Client: The target is a Roadblock/LAMTOR2 domain-containing protein from Paraburkholderia: MTDDHNLAGDRAEQVPESLQTLAAYLERSLDAATSVVMMRHTTEVCTVYLGDPEGSREDLKQIGAISASLANGVLESTSSGVNLMQIRGQAYRFARSFTQVDGMAAVVFSTE

The starting antibody Fv is: VH: QVQLVQSGAEVKKPGSSVKVSCKASGYTFSDYAISWVRQAPGQGLEYLGYILVKYGEANYNEKFKGRVTITADKSTSTAYMELSSLRSEDTAVYYCARSDYFFFYIDSPDVWGQGTMVTVSS VL: DVVMTQSPLSLPVTLGQPASISCRSSQSLLQSDGNNFLNWFQQRPGQSPRRLIYKGSNRDSGVPDRFSGSGSGTDFTLKISRVEAEDVGVYYCMQSIKHLHTFGQGTKLEIK

Modelled complex:
């Protein structure tokens, strides 16, 4: 299992954990035809939702939690506005934007 | 030593715009947020918003949304605040201030600029 | 919005005597990690604000030990154990639990 295809930088091992995490949530948002919303829960933990951040706060469905460090890594690996990137061989097109939900800062990833 | 130096006083007519600069030195500019706060004569402090310099993302107090724009130029270590459609009640001292941050936690400002007086009068 | 309410708004004090300033928030500033996101600033006449206290009770670098912050949740106090002439100015509390900060109205401390 340590042959040349692993030594040449396996695509999974070269992709930052933050982008792999984002891709998994983007797949969930595509399945639900909605957006990924990340919000700070504590100084160490961010919560991840599916839903429309412009709708009712109650309509946001929590689907996970990630470390603030991992969430910060997502921000460092993405740009404001439209992002076009390959993650584990899959092409993703999404828009990153900042907003507020119930007075709390949020980052939104919307697929098109 | 950490320092924020702002542009000089401005006298403006109603309906015009003003752009205040804030030059940072003594630290890694892109690692911090820059907040903007104003103080009308004889009044308290009012938070306008901030920019996360590394990401170029700004957020604004709802009261000023649509009239205020906060930007940063990493190459010159300078942040800017522009206020448009000026009114007499916008007469104030405008401060920039540095804040540490981590994800959407914006720490309280630890270093302040000297302030820029903006006077709006006919 | 988190509303910050200070009392008193005017505080005449005799040199060498203690002073106490109260700050109340419309929402709890205590986060689940045990931190209170309440800060105190001093503004001397004609000067920029200066941070005195962060996270409820931590003195900033170079702040004299006669200044102390206390309280939790919604009720906070700044104390000056012995007022000196250089302490004249306006004192502000500020919440930092939300990304968009809000200040109290200010307390003007003056020597009577």
């Amino acid at each position: 299992m340590t042959d040349d295809h692993n030594l040449a930088g396996d695509r999974a091992e070269q992709v930052p954990e933050s982008l792999q995490t984002l891709a998994a949530y983007l797949e969930r948002s595509l399945d639900a035809a909605t957006s990924v919303v990340m919000m700070r829960h504590t100084t160490e933990v961010c919560t991840v939702y599916l839903g429309d951040p412009e709708g009712s706060r109650e309509d946001l469905k929590q689907i996970g939690a990630i470390s603030a460090s991992l969430a910060n890594g997502v921000l460092e690996s993405t740009s404001s506005g439209v992002n076009l990137m390959q993650i584990r061989g899959q092409a993703y097109r999404f828009a990153r934007s900042f907003t507020q939900v119930d007075g709390m800062a949020a980052v939104v990833f919307s697929t098109e | 030593q950490v320092q924020l130096v702002q542009s000089g006083a401005e006298v403006k007519k109603p309906g015009s715009s003003v752009k205040v600069s804030c030059k940072a030195s003594g630290y890694t500019f892109s690692d911090y947020a820059i907040s903007w706060v104003r103080q009308a004569p004889g009044q308290g402090l009012e938070y306008l918003g901030y920019i996360l310099v590394k990401y170029g993302e700004a957020n604004y107090n709802e009261k000023f949304k649509g009239r205020v724009t906060i930007t940063a130029d990493k190459s010159t270590s300078t942040a800017y605040m522009e206020l448009s459609s000026l009114r007499s009640e916008d007469t104030a001292v405008y401060y920039c201030a540095r804040s540490d941050y981590f994800f959407f936690y914006i720490d309280s400002p630890d270093v302040w600029g000297q302030g820029t007086m903006v006077t709006v009068s006919s | 919005d988190v509303v910050m309410t200070q009392s008193p708004l005017s505080l005449p004090v005799t040199l060498g005597q203690p002073a106490s300033i109260s700050c109340r928030s419309s929402q709890s500033l205590l986060q689940s990690d045990g931190n209170n996101f309440l800060n105190w600033f001093q503004q001397r006449p004609g000067q920029s604000p200066r941070r005195l206290i962060y996270k409820g009770s931590n003195r900033d670098s170079g702040v004299p030990d006669r200044f102390s912050g206390s309280g939790s949740g919604t009720d906070f106090t700044l104390k000056i154990s012995r007022v000196e002439a250089e302490d004249v100015g306006v004192y502000y509390c500020m919440q930092s639990i939300k990304h968009l900060h809000t200040f109290g109205q200010g307390t003007k401390l003056e020597i009577k």

Consultant: All structures and outcomes here are computed rather than measured, with each effect judged by comparing predicted interfaces.

Client: Take L:Q31F, numbering sequentially along each chain, with H: and L: marking the antibody's heavy and light chains and target residues unprefixed. The start has no reliable pose, so the glutamine's contacts are unknown. True or false: predicted affinity rises.

Consultant: False; it is predicted to stay about level. The phenylalanine is modelled against R40, H41 and M104, but this brings no clear advantage, so the start remains the baseline.

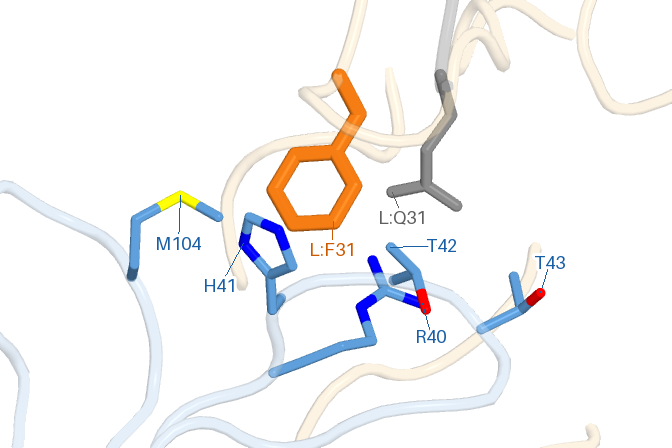
L:Q31F is shown with the old side chain gray, the new one orange, and target residues including R40, H41 and M104 blue. Here and below, any dashes link polar atoms that lie close in one sampled model; a bond that most other predictions lack is treated as absent in the text.

Client: Assume L:S32I is introduced, replacing a serine whose contacts are equally uncertain. Is binding predicted to drop?

Consultant: No, it is predicted to hold roughly steady. The antibody still has no dependable placement to interpret, and the baseline stays.

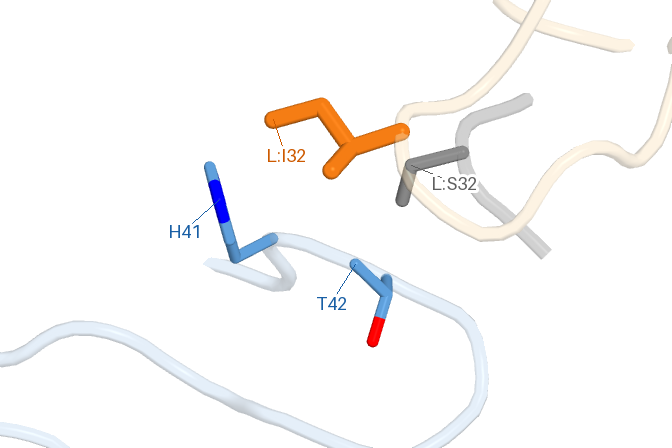
L:S32I is shown with target residues H41 and T42.

Client: Evaluate H:E57F, in CDR-H2, where the glutamate has no known partners.

Consultant: It probably outperforms the baseline, and takes its place. A credible pose appears, with the ring against F98, T99, Q100 and A105 on the target's strands. This largely nonpolar patch likely suits an aromatic ring better than a charge that is costly to bury.

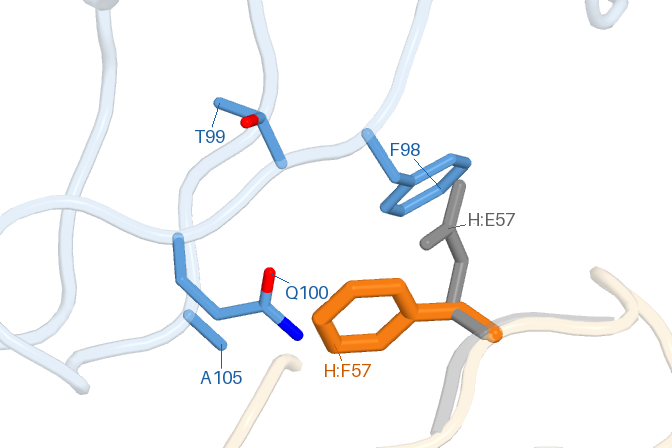
H:E57F is shown with target residues F98, T99, Q100 and A105, the old binder laid onto the new pose.

Client: Consider H:F103M with L:F37L. In CDR-H3, H:F103 touches R40, C46, A71, N72, L75 and V107, and its backbone hydrogen-bonds to N72. L:F37 rests on T43. Is predicted binding stronger or weaker?

Consultant: Weaker, so neither is kept. Methionine retains C46, A71, N72 and L75 but loses R40, V107 and the hydrogen bond, while leucine finds no lasting partner. CDR-H2 also loses Q100, and a few new contacts elsewhere apparently fail to compensate. The rings may fill this surface better, though the two effects cannot be separated.

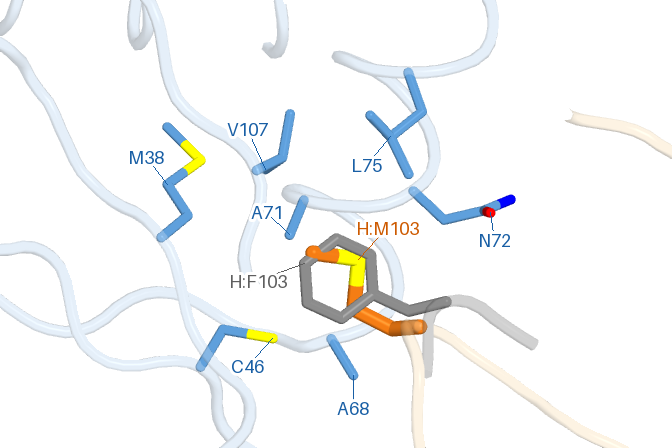
H:F103M is shown with target residues including C46, A71, N72, L75 and V107.

Client: In the current pose, L:S32 in CDR-L1 hydrogen-bonds to E44. True or false: L:S32G boosts predicted affinity.

Consultant: False; computed affinity hardly moves, and serine stays. Glycine only grazes E44, suggesting that the serine's bond to this loop adds little, perhaps because water can replace it.

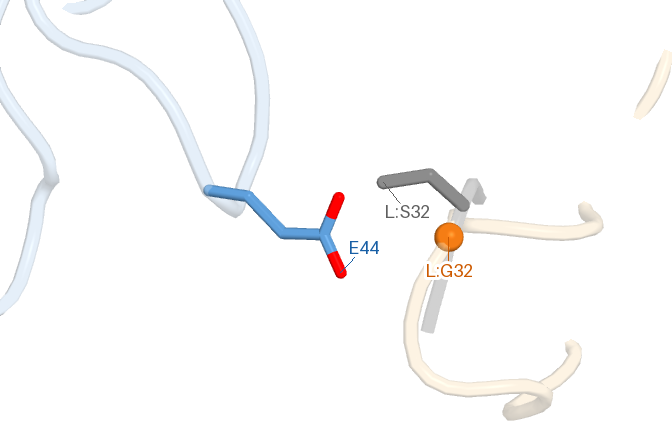
L:S32G is shown with target residue E44.

Client: Assume H:F104Q replaces the CDR-H3 ring lying against R40, F98, A105 and A106. Is binding predicted to drop?

Consultant: Yes, it is predicted to drop sharply, and the baseline stands. The mutant has no trustworthy pose. A flexible, polar amide is probably a poor substitute for a ring covering these strands.

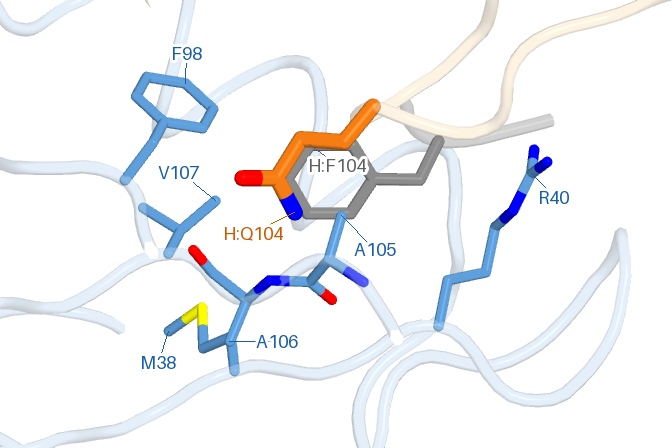
H:F104Q is shown with target residues including R40, F98, A105 and A106.

Client: Evaluate H:F103Y. The phenylalanine sits between the helix bearing A71, N72 and L75 and the strand residues R40, C46 and V107.

Consultant: It probably underperforms the baseline by a wide margin, so phenylalanine stays. The pose becomes uncertain. Tyrosine adds only a hydroxyl, so I infer that this pocket lacks either room or a hydrogen-bond partner for it.

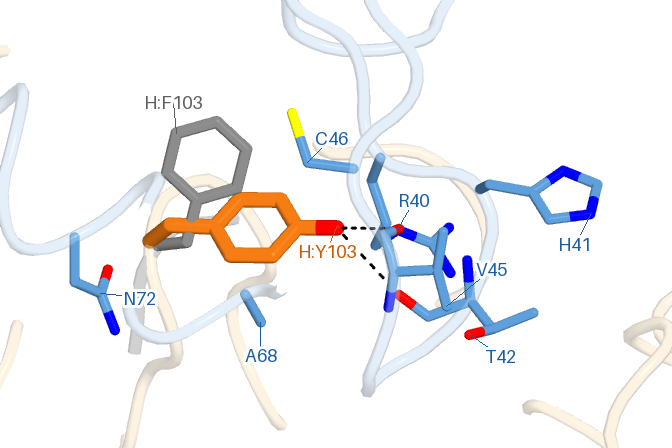
H:F103Y is shown with target residues including R40, C46, A68 and N72.

Client: H:Y55, in CDR-H2, leans on L75, R96 and F98. Pick the word for predicted binding with H:Y55Q: stronger or weaker?

Consultant: Much weaker in the prediction, and it is set aside. No convincing pose remains. Glutamine can form hydrogen bonds, but probably cannot replace the broad face that tyrosine lays across helix and strand.

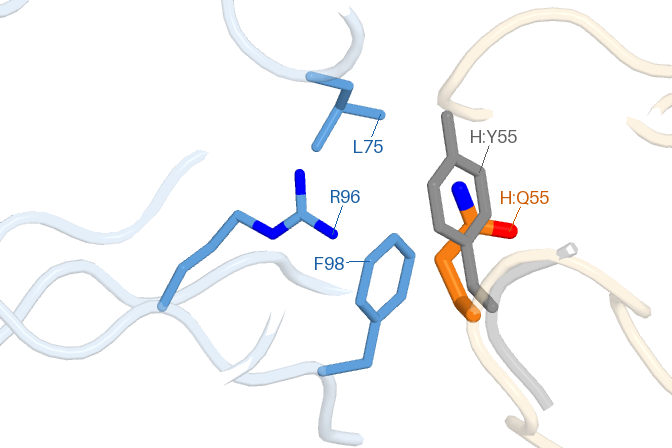
H:Y55Q is shown with target residues L75, R96 and F98.

Client: L:H99, in CDR-L3, contacts M104. True or false: L:H99D raises predicted affinity.

Consultant: True, predicted affinity rises greatly, making this mutant the baseline. Aspartate only brushes R40 and A105. Elsewhere, H:F103 gains M38, H:F104 loses its packing against R40, and H:N59 loses its bond to the G103 backbone. These contacts hardly explain so large a gain; attraction to the positive R40 is one possibility.

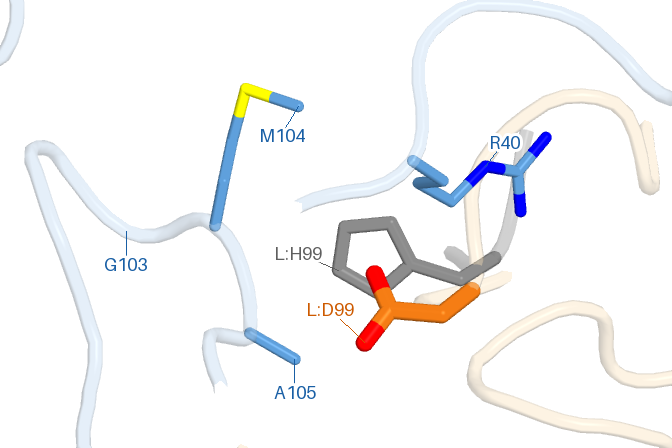
L:H99D is shown with target residues R40, G103, M104 and A105.

Client: Assume H:Y105L and L:Q31D come together. The CDR-H3 tyrosine touches R40, T42, T43, C46 and A68 and hydrogen-bonds to the backbones of T42 and V45. The glutamine touches T43. Is binding predicted to drop?

Consultant: No, it is predicted to rise, and both join the baseline. Leucine keeps only R40 and T43. Aspartate hydrogen-bonds to T43 and lies against it and E44, despite the latter's like charge. H:N59 regains G103 and H:F104 its R40 packing, while H:F103 loses M38. The smaller leucine may let its neighbours settle, or the new hydrogen bond may help; neither mutation can be credited alone.

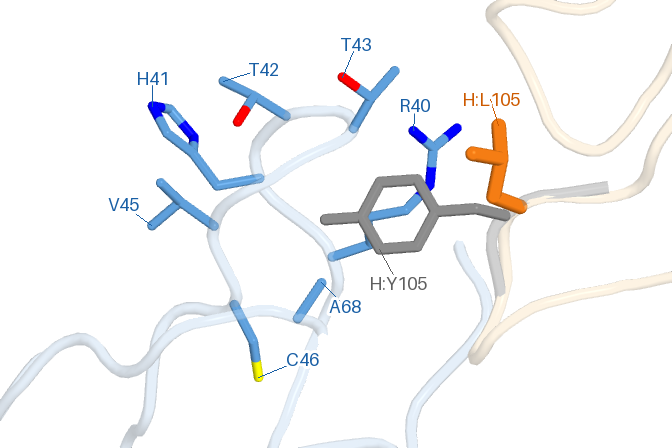
H:Y105L is shown with target residues including R40, T42, T43, V45 and C46.

Client: Evaluate H:Y55W with H:L105Y. At present H:Y55 meets L75, R96 and F98, and H:L105 meets R40 and T43.

Consultant: The pair probably falls short of the baseline and is not kept. Tryptophan holds L75 and F98 but loses R96, and the restored tyrosine does not recover its former hydrogen bonds. H:K54 gains a salt bridge with E76, while H:F104 stops packing against R40. Extra bulk at either position may shift the fit.

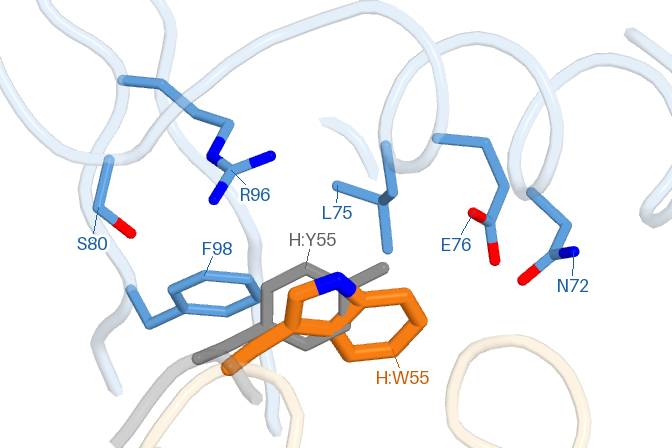
H:Y55W is shown with target residues including L75, E76, R96 and F98.

Client: L:D99 makes only glancing contact with R40 and A105. With L:D99N, is predicted binding stronger or weaker?

Consultant: Far weaker as modelled, so aspartate stays. Asparagine has no consistent target contact, H:F104 loses both its packing and its backbone bond with R40, and H:A58 loses its backbone bond to Q100. Asparagine is similar in size but neutral, and histidine also fares far worse than aspartate, so negative charge near R40 is probably what matters.

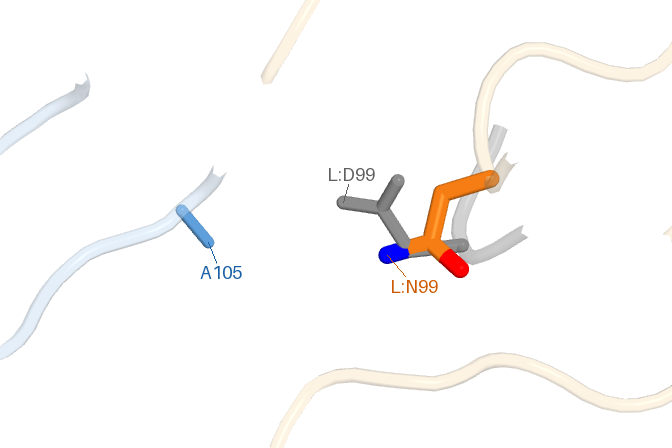
L:D99N is shown with target residue A105.

Client: H:F57 covers F98, T99, Q100 and A105, while H:L105 touches R40 and T43. True or false: H:F57S with H:L105F improves predicted affinity.

Consultant: False; expected affinity falls steeply, and the baseline holds. The antibody can no longer be placed reliably. Losing the H:F57 ring is a plausible cause, since glutamate there also leaves the pose uncertain, but H:L105F may contribute.

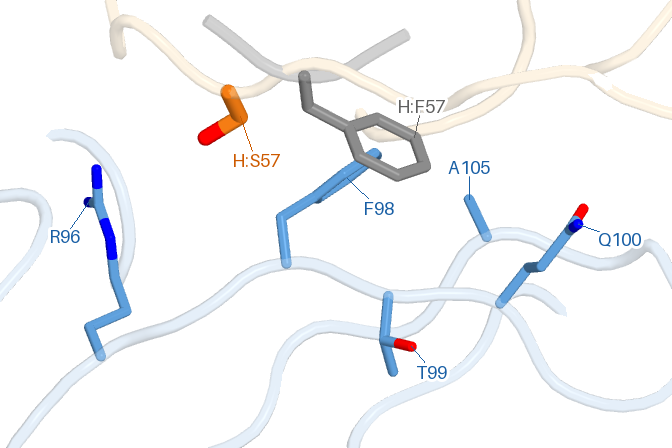
H:F57S is shown with target residues including F98, T99, Q100 and A105.

Client: Assume L:K98W replaces the CDR-L3 lysine that just reaches R40. Is binding predicted to drop?

Consultant: No, it is predicted to stay about the same, and lysine is retained. Tryptophan settles against R40 and M104. As with L:Q31F, an added ring on this patch seems to offer little.

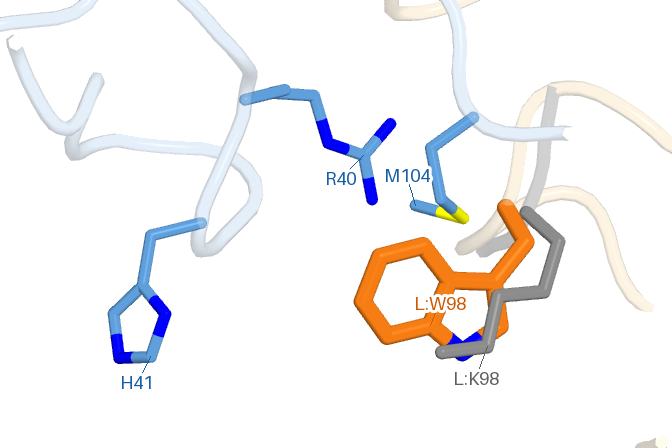
L:K98W is shown with target residues R40, H41 and M104.

Client: Which design ranks best overall?

Consultant: The one carrying H:E57F, H:Y105L, L:Q31D and L:H99D. It has a confidently modelled interface and is predicted to bind far better than the start.

Its sequence is: VH: QVQLVQSGAEVKKPGSSVKVSCKASGYTFSDYAISWVRQAPGQGLEYLGYILVKYGFANYNEKFKGRVTITADKSTSTAYMELSSLRSEDTAVYYCARSDYFFFLIDSPDVWGQGTMVTVSS VL: DVVMTQSPLSLPVTLGQPASISCRSSQSLLDSDGNNFLNWFQQRPGQSPRRLIYKGSNRDSGVPDRFSGSGSGTDFTLKISRVEAEDVGVYYCMQSIKDLHTFGQGTKLEIK

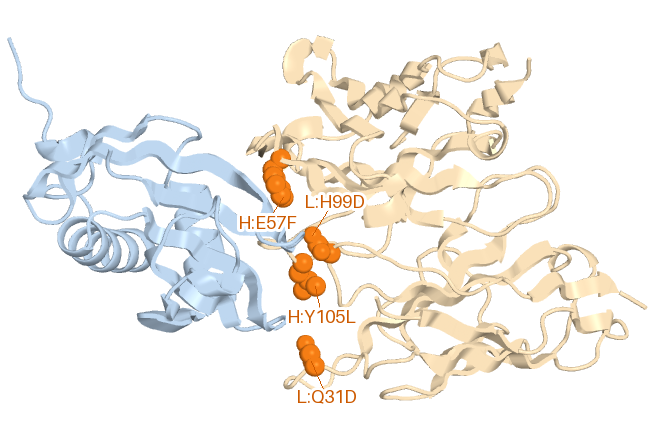
The whole final complex is shown with the target pale blue, the binder pale orange, and side chains that differ from the start as orange spheres.

Client: What does this target want from a binder?

Consultant: The predictions favor an aromatic core spanning the strands and helix: phenylalanines at H:57 and H:104 against F98 and A105, tyrosine at H:55 across L75, R96 and F98, and phenylalanine at H:103 between helix and strands. H:F102 also meets the helix, though no mutant tests it.

Around that core, they favor a negative side chain at L:99 near R40 and, as a pair, leucine at H:105 and aspartate at L:31 by the T43 loop. Hydrogen bonds from the antibody's backbone to R40, E44, N72 and Q100 complete the modelled interface.

They argue against polar replacements for the core rings, a hydroxyl at H:103 and loss of the charge at L:99. Methionine at H:103, leucine at L:37, tryptophan at H:55 and rings at H:105 look unfavorable too, although that evidence comes only from paired mutations.